The starting design was a 76-residue helical minibinder against the nitrate reductase delta subunit from Carboxydocella. All structures and binding outcomes here were computed, and none came from an assay.

Target: MNSEIWFELADALKEPEDWNYRDDYLEAFVHPKTRIIPVESLFRPWSEGEKTELPFARQKGYLLSDRALHMRELLNQYGLEIPPEMQETPDHLIIELEFLGFLLANGKGEEAKAFVGEHLDWVPELVENARGKLPADNRYLKVLQEIEAKIKEYFA

Starting design: SDLLEKYKDDLDEVVEEAVEEMIELKKYIKDESILRFVVRSKLGQLPFKEYANKVALKLLEKKDEELYKIAYDIVN

Folding the sequences together gives this model.
């Protein structure tokens, strides 16, 4: 399975060197009213365990959910480092796509399928959130839609 | 930076929303370590780290000294 596409999609989410896309980047990821935050934890319950009775445990919108902690553990198991500026968001979409690419590049196809089901199942909800905030012609909305389509194409 | 001034009014609104949400959540959270975790999560979602201090000051303005001290400790 082609691993390069996943690194390319992760790179497409990063701040552009092409000034023509700078405004789209600011609109998608910086502007206080339109930005989206492509972090898995924000789209899933903070805790999925049965033990917690905290009032927000079943709510979305909190960083460092069980999903993020599991991502940190997965990265550690493979000896992969989290960028210093992303230590609080190991479940950022960029990191998750790069990890998927890493698994595929190292012949870990079974693990990649499990990973997609466990850690990329939130991508359709991210795309819907982005569609509600960004204009249809925003470059980064189109990248997110392509990511969703590629996950469906390769792992459906 | 120039982006902070450009987005000032929208950022002030986001700060107010974050403050109101934290005050509401505090009504349901008794454990300080859990409250600290919630505050850290909300501050980490701000588009600019510099606005975390504005959240702390707004909490003090709202007379929530507990949330102010938590936010202040996280910022400093």
């Amino acid at each position: 399975m082609n691993s390069e596409i996943w690194f390319e999609l992760a790179d497409a989410l990063k701040e552009p060197e092409d000034w023509n896309y700078r405004d789209d980047y600011l609109e998608a990821f910086v502007h206080p009213k339109t930005r989206i935050i492509p972090v898995e934890s924000l789209f899933r319950p903070w805790s999925e365990g049965e033990k917690t009775e905290l009032p927000f445990a079943r709510q979305k919108g909190y960083l460092l959910s069980d999903r993020a902690l599991h991502m940190r553990e997965l990265l550690n198991q493979y000896g992969l480092e989290i960028p210093p500026e992303m230590q609080e968001t190991p479940d950022h979409l960029i990191i998750e796509l790069e990890f998927l690419g890493f698994l595929l590049a190292n012949g870990k196809g079974e693990e990649a399928k499990a990973f997609v089901g466990e850690h990329l199942d939130w991508v359709p909800e991210l795309v819907e959130n982005a569609r509600g905030k960004l204009p249809a012609d925003n470059r980064y909305l189109k990248v997110l839609q392509e990511i969703e389509a590629k996950i469906k194409e390769y792992f459906a | 930076s120039d982006l902070l001034e450009k987005y000032k009014d929208d950022l002030d609104e986001v700060v107010e929303e974050a403050v109101e949400e934290m005050i509401e959540l505090k009504k349901y959270i008794k454990d300080e370590s859990i409250l600290r975790f919630v505050v850290r999560s909300k501050l980490g979602q701000l588009p600019f780290k510099e606005y975390a201090n504005k959240v702390a000051l707004k909490l003090l303005e709202k007379k929530d000294e507990e949330l102010y001290k938590i936010a202040y400790d996280i910022v400093n």

The binder sat mainly on target loops. Its first helix laid Tyr7, Asp10, Leu11 and Val14 against the target's His31–Lys33 stretch, and its Glu13 paired with that lysine. Its second helix met the target's Trp46, Phe56 and Tyr62, and hydrogen-bonded to the target backbone through Ser41, Lys42 and Gln45. Each round made one or more swaps in the template, the best design so far.

## Round 1: R40D

Computed against the template, R40D was flat for binding. The binder's Arg40, on helix 2, had only grazed the target's Glu88, and aspartate made no steady contact. There was apparently little to lose, and the template stayed.

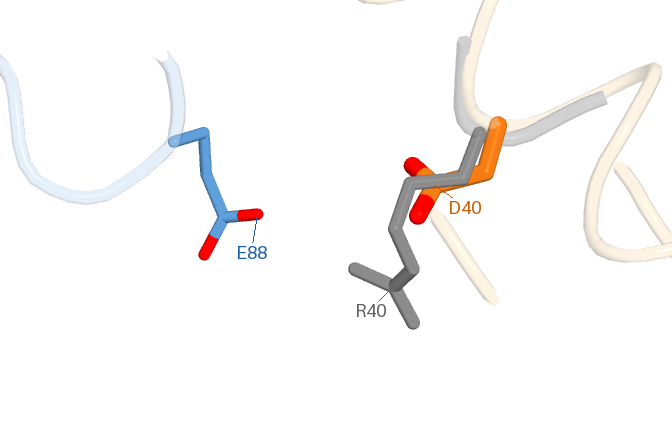
R40D beside Glu88, with the old side chain gray, the new one orange and target residues blue. Dashes in these pictures mark polar contacts in a single prediction; the discussion ignores those that don't recur across predictions.

## Round 2: S41L

The S41L variant showed sharply reduced predicted binding. The binder's Ser41 had rested against the target's Tyr62 and hydrogen-bonded to the backbone of Leu63. Leucine lacks the hydroxyl and needs more room, which may explain why no reliable pose emerged.

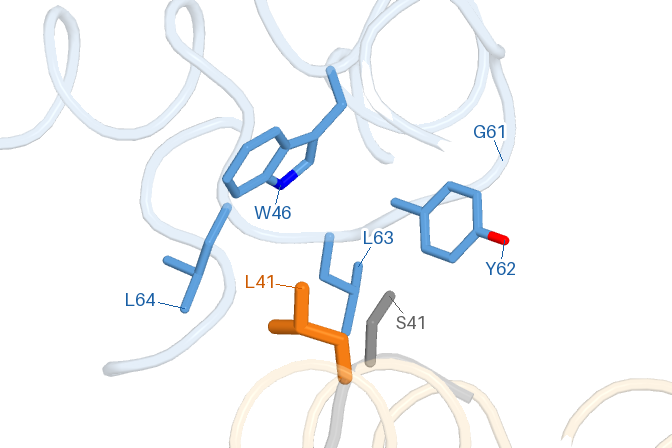
S41L among the target's Trp46, Gly61, Tyr62, Leu63 and Leu64.

## Round 3: Y7L

The predicted affinity of Y7L was compromised. The binder's tyrosine had lain against the target's His31 and Pro32, whereas leucine met Leu26. Despite small gains elsewhere, the binder's Leu11 left Pro32 and its Glu13 lost the salt bridge. The ring probably helped seat helix 1.

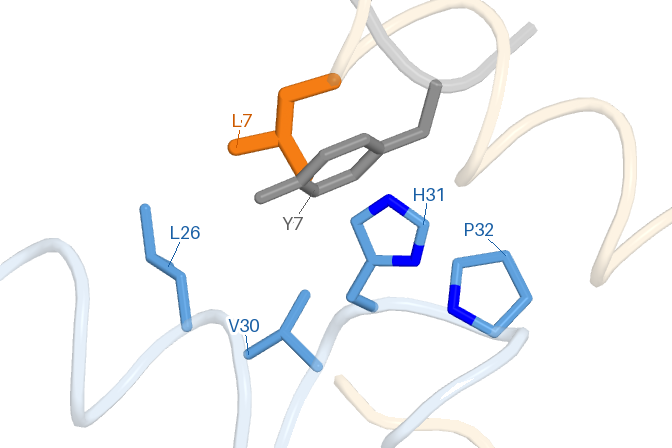
Y7L with the target's Leu26, Val30, His31 and Pro32.

## Round 4: E13Y

Given E13Y, the variant was expected to fall short of the template. The binder's glutamate had formed a salt bridge with the target's Lys33, which neutral tyrosine cannot do. The variant had no dependable pose, so the lost charge was only a plausible cause.

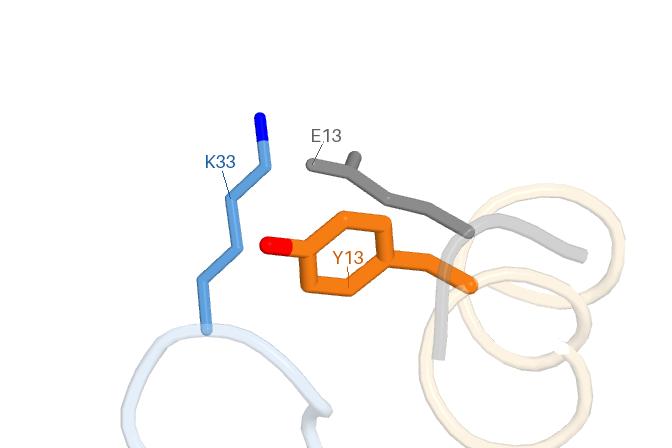
E13Y near the target's Lys33.

## Round 5: V15I+M22I+N53Y

V15I+M22I+N53Y was predicted to stabilize the complex and became the template. None of these positions, two on helix 1 and one on helix 3, steadily touched the target before or after. The binder's Leu46 gained a backbone hydrogen bond to the target's Arg35, suggesting an indirect effect that could not be assigned to one swap.

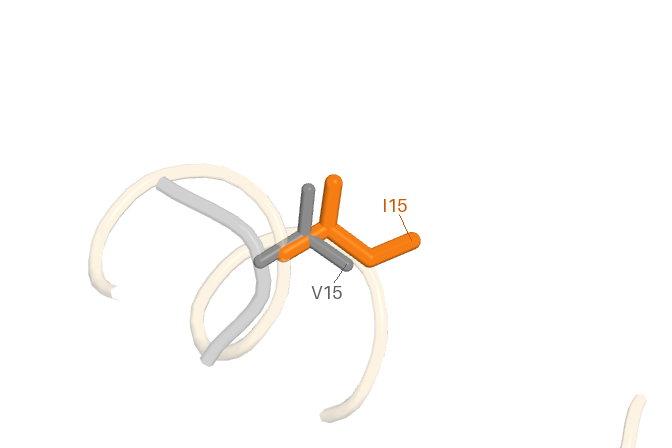
V15I, with no target residue close enough to draw.

## Round 6: E13Q+E17Y+Y28W

In the computed comparison, E13Q+E17Y+Y28W was strongly negative for binding. In this template, the binder's Glu13 and Glu17 both formed salt bridges with the target's Lys33. Gln13 hardly reached it and Tyr17 made no steady contact, while Trp28 only brushed the target's Pro55, where Tyr28 had packed. Removing both charges probably hurt, though the swaps were not separated.

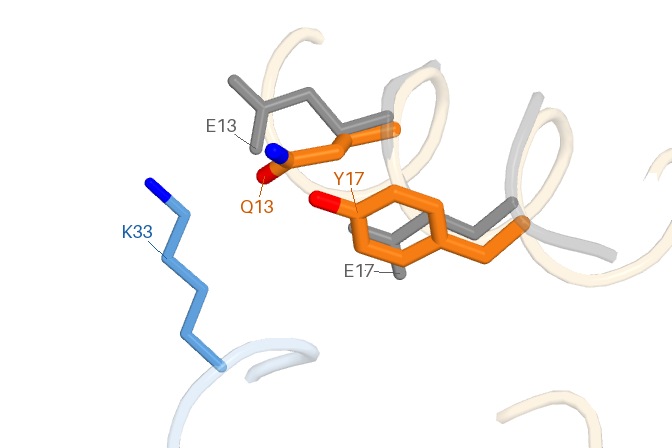
E13Q and E17Y near the target's Lys33.

## Round 7: P47Q

The P47Q variant showed weaker modelled binding. The binder's Pro47, in the loop after helix 2, had rested on the target's Pro32 and Arg35. Glutamine traded Pro32 for Val30 and added a hydrogen bond to Arg35. That bond may not have repaid the loss of proline's rigidity.

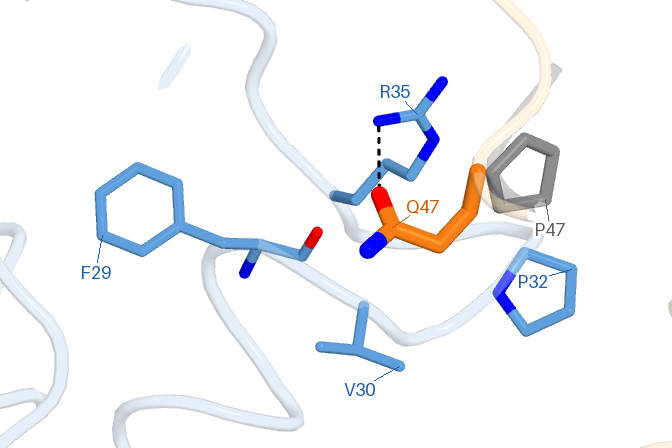
P47Q with the target's Phe29, Val30, Pro32 and Arg35.

## Round 8: Y7L

On the current template, Y7L again lowered predicted affinity. Leucine kept the target's His31 but lost Pro32, and the binder's Asp10, Glu13 and Glu17 all lost contact with the target's Lys33. The repeat supported the idea that tyrosine positioned the helix.

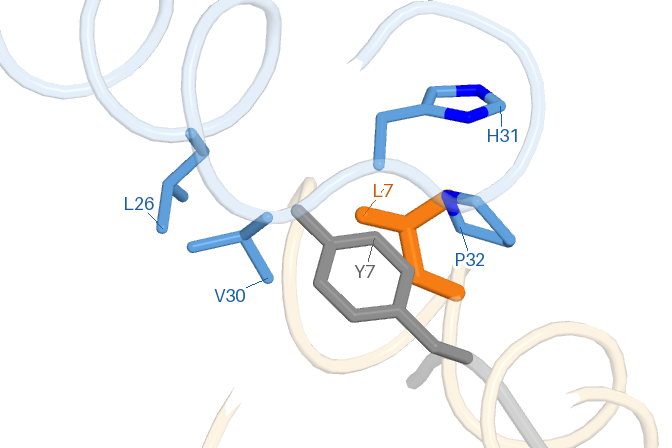
Y7L beside the target's Leu26, Val30, His31 and Pro32.

## Round 9: K6L+D10S+R40H

With K6L+D10S+R40H, the variant was expected to bind less well than the template. The binder's Leu6 skimmed the target's Leu26, where lysine had made no steady contact. Ser10 hydrogen-bonded to the target's His31 but gave up aspartate's contacts with Pro32 and Lys33. At binder position 40, a salt bridge to the target's Glu88 became a hydrogen bond. The binder's Tyr7 also left Pro32, so a shifted helix 1 may have contributed.

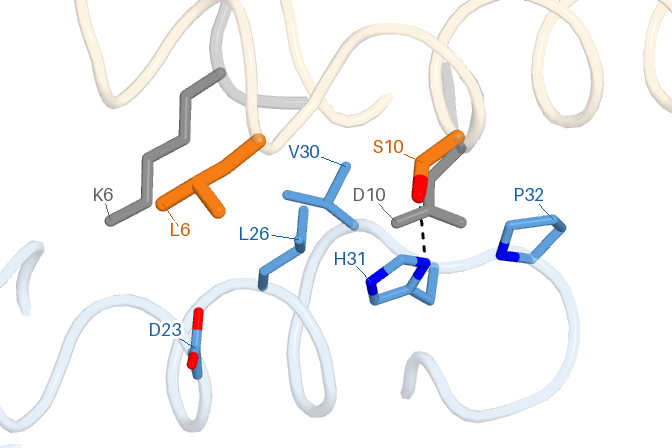
D10S and K6L near the target's Asp23, Leu26, Val30, His31 and Pro32, with the old binder laid onto the new pose.

## Round 10: L43V

L43V gave a more stable predicted complex and was carried forward. Neither side chain at this helix 2 position steadily touched the target. The binder's Phe37 replaced Val38 against the target's Tyr62, and its Val14 reached Lys33 as Glu17 lost its salt bridge. The smaller residue perhaps let the helices settle differently.

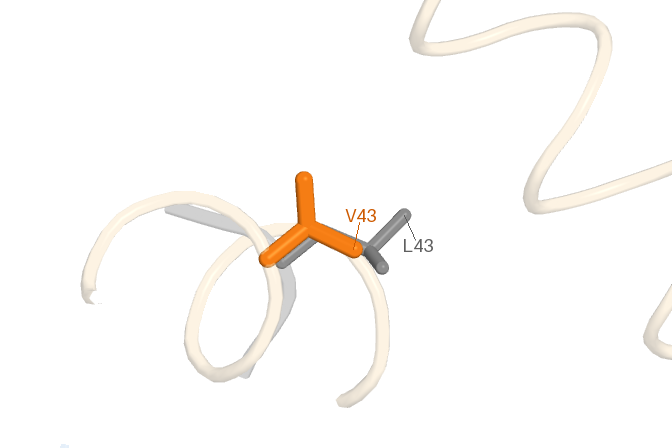
L43V, with no target residue within drawing range.

## Round 11: R40V

R40V was computed to be negative for binding. The binder's valine still touched the target's Glu88 but lost the salt bridge, and its Phe37 moved from the target's Tyr62 to Leu64. Since aspartate had been tolerated, lost charge pairing seemed an incomplete explanation. A nonpolar group may simply have suited this site poorly.

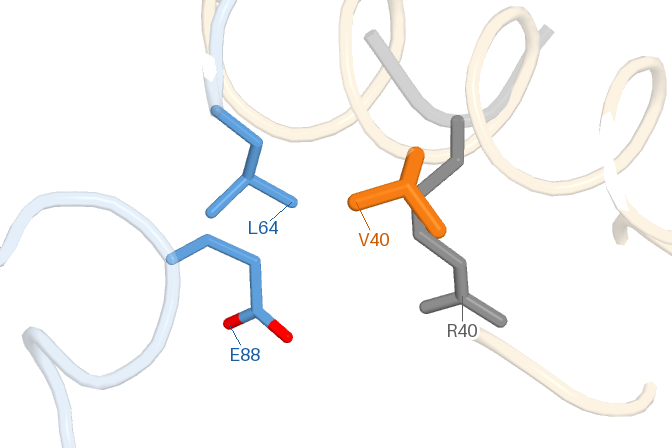
R40V with the target's Leu64 and Glu88.

## Round 12: L25I

The L25I variant showed improved predicted binding and became the template. The binder's Leu25, on helix 1, had touched the target's Tyr62. Isoleucine instead met Pro55 and Phe56, while the binder's Val38 regained Tyr62. Branching nearer the backbone seemed to fit this hydrophobic patch better.

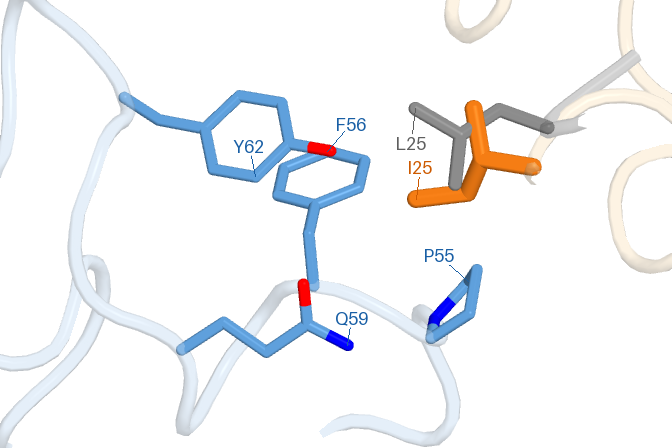
L25I with the target's Pro55, Phe56, Gln59 and Tyr62.

## Round 13: F48V

Predicted affinity fell with F48V. The binder's Phe48, a loop residue, had covered the target's Val30, and valine was apparently too short to do so. The binder's Leu3 and Pro47 picked up Val30, but its Leu11 and Phe37 lost the target's Pro32 and Tyr62, respectively.

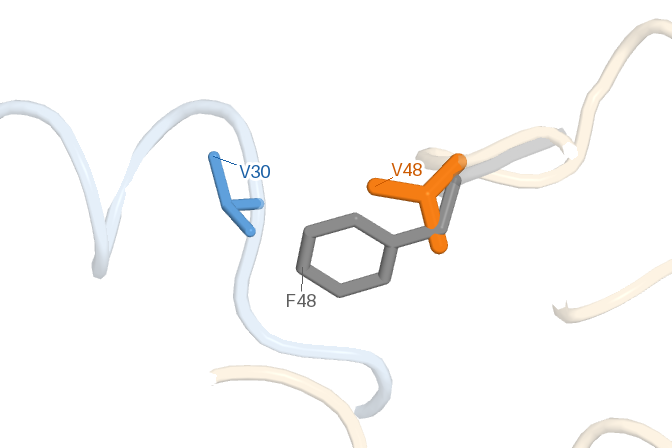
F48V near the target's Val30.

## Round 14: D10Y+L11F+F37W

Given D10Y+L11F+F37W, the variant was expected to trail the template. The binder's Tyr10 kept aspartate's partners and added a hydrogen bond to the target's His31, but Phe11 lost leucine's contact with Pro32. The binder's Trp37 kept the target's Trp46 while exchanging Phe56 and Tyr62 for Leu63 and Leu64. Together, the larger rings may have disturbed the fit.

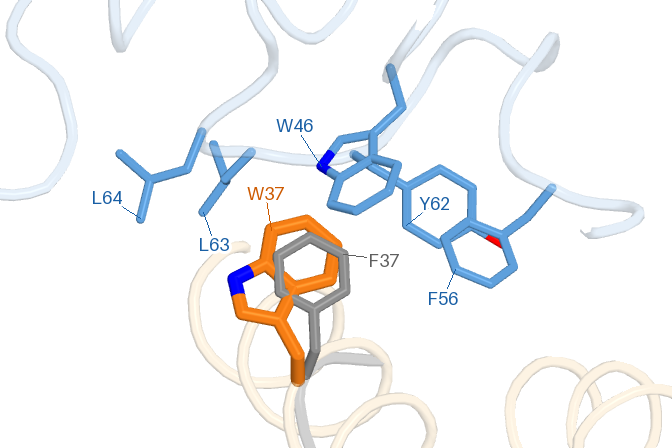
F37W among the target's Trp46, Phe56, Tyr62, Leu63 and Leu64.

## Round 15: I25F

I25F destabilized the modelled complex. Phenylalanine touched the target's Pro55 and Phe56, as isoleucine had. However, the binder's Tyr28 left Pro55, its Leu11 left Pro32, and its Lys42 lost a hydrogen bond to the target's Gly61 backbone. The extra bulk probably displaced these contacts.

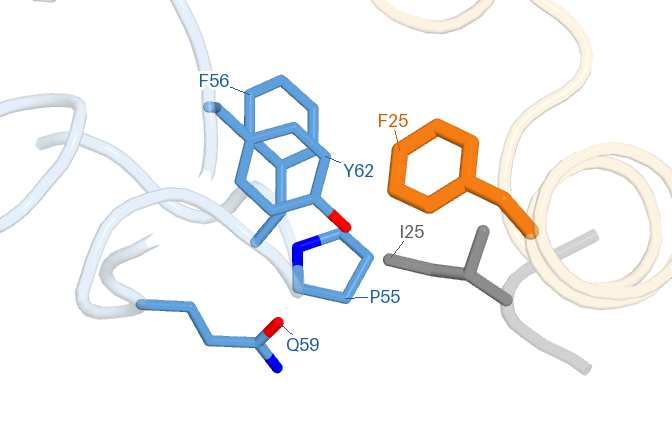
I25F with the target's Pro55, Phe56, Gln59 and Tyr62.

## Round 16: E17D+Q45N+F48Y

Computed against the template, E17D+Q45N+F48Y was far poorer for binding and gave no trustworthy pose. The binder's Glu17 had by then lacked steady contact, and its Phe48 had covered the target's Val30. Its Gln45 had hydrogen-bonded to the target's Arg35 and Gly61 and packed against Ile37, Leu42 and Leu63. Shortening that side chain was a likely culprit, but was never tested alone.

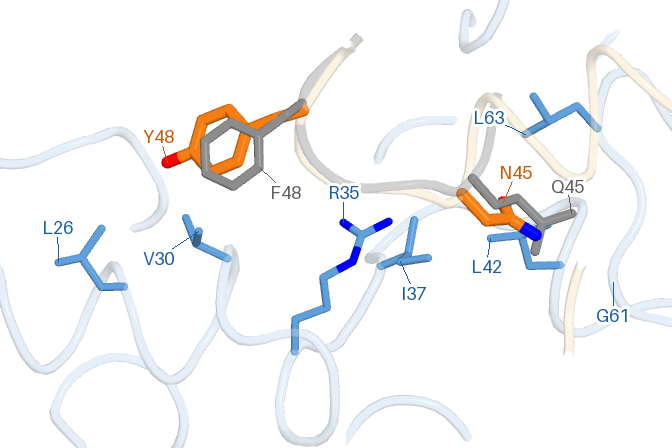
Q45N and F48Y with the target's Leu26, Val30, Arg35, Ile37, Leu42, Gly61 and Leu63.

## Round 17: E61K

The E61K variant showed stronger predicted binding and became the template. This helix 3 position made no steady target contact with either charge. The binder's Gln45 lost the target's Ile37 and Leu42, and its Leu46 lost the bond to Arg35, so the contacts did not explain the gain.

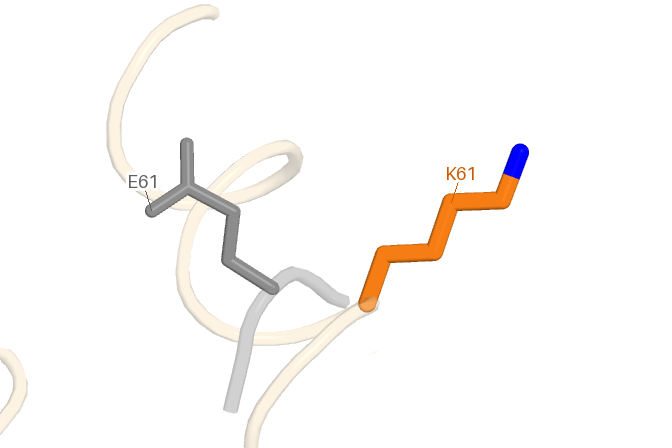
E61K, with the old binder laid onto the new pose and no target residue near enough to draw.

## Round 18: R40K

Predicted affinity was essentially unaltered by R40K, and the template stayed. The binder's arginine had formed a salt bridge with the target's Glu88, which lysine scarcely touched. As with aspartate, that pairing appeared dispensable.

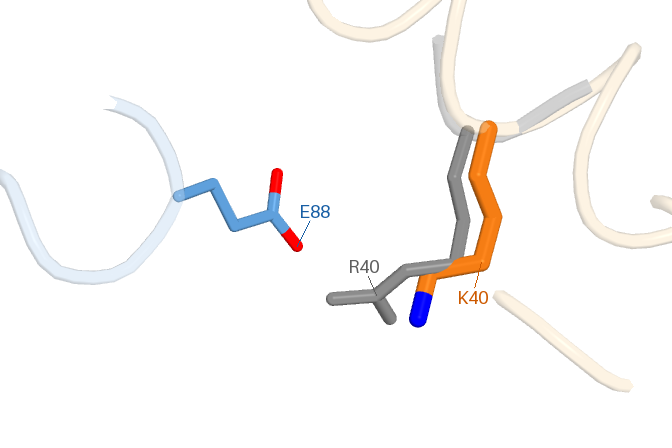
R40K beside the target's Glu88.

## The resulting design

The best design carried V15I+M22I+L25I+L43V+N53Y+E61K. It had a confidently modelled interface and was predicted to bind far better than the start, although Ile25 was the only swapped residue in steady contact with the target.

Final design: SDLLEKYKDDLDEVIEEAVEEIIEIKKYIKDESILRFVVRSKVGQLPFKEYAYKVALKLLKKKDEELYKIAYDIVN

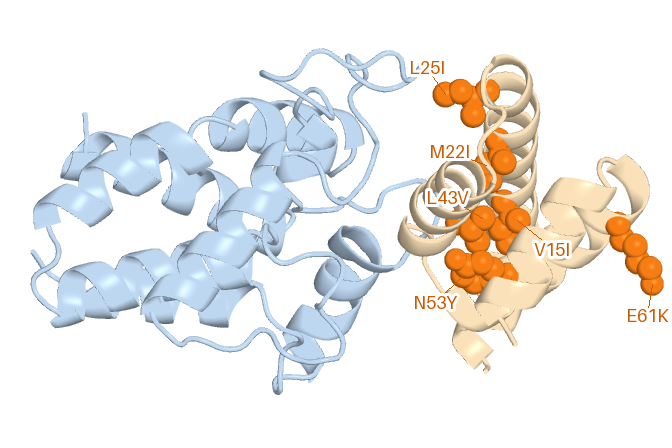
The final complex, with the target pale blue, the binder pale orange and side chains that differ from the start as orange spheres.

## What this target wants

Around the target's Val30–Lys33 loop, the predictions favored aromatic rings at binder positions 7 and 48, proline at 47 and glutamate at 13 to meet Lys33. The binder's Asp10, Leu11 and Val14 completed that patch.

At the target's Pro55 and Phe56, they favored isoleucine at binder position 25 over leucine or phenylalanine. The binder's Tyr28, Ile29, Ile34, Phe37 and Val38 extended this hydrophobic surface. Along the target's Gly61–Leu63 backbone, they favored a small hydrogen-bonding serine at binder position 41, supported by Lys42 and Gln45, although the need for those two was not isolated. Binder position 40 tolerated either charge.

The predictions argued against bulk at binder positions 25 and 41, smaller aliphatic residues at 7 and 48, tyrosine at 13 and valine at 40. An added hydrogen bond did not guarantee a predicted gain, and positions away from the interface were worth varying.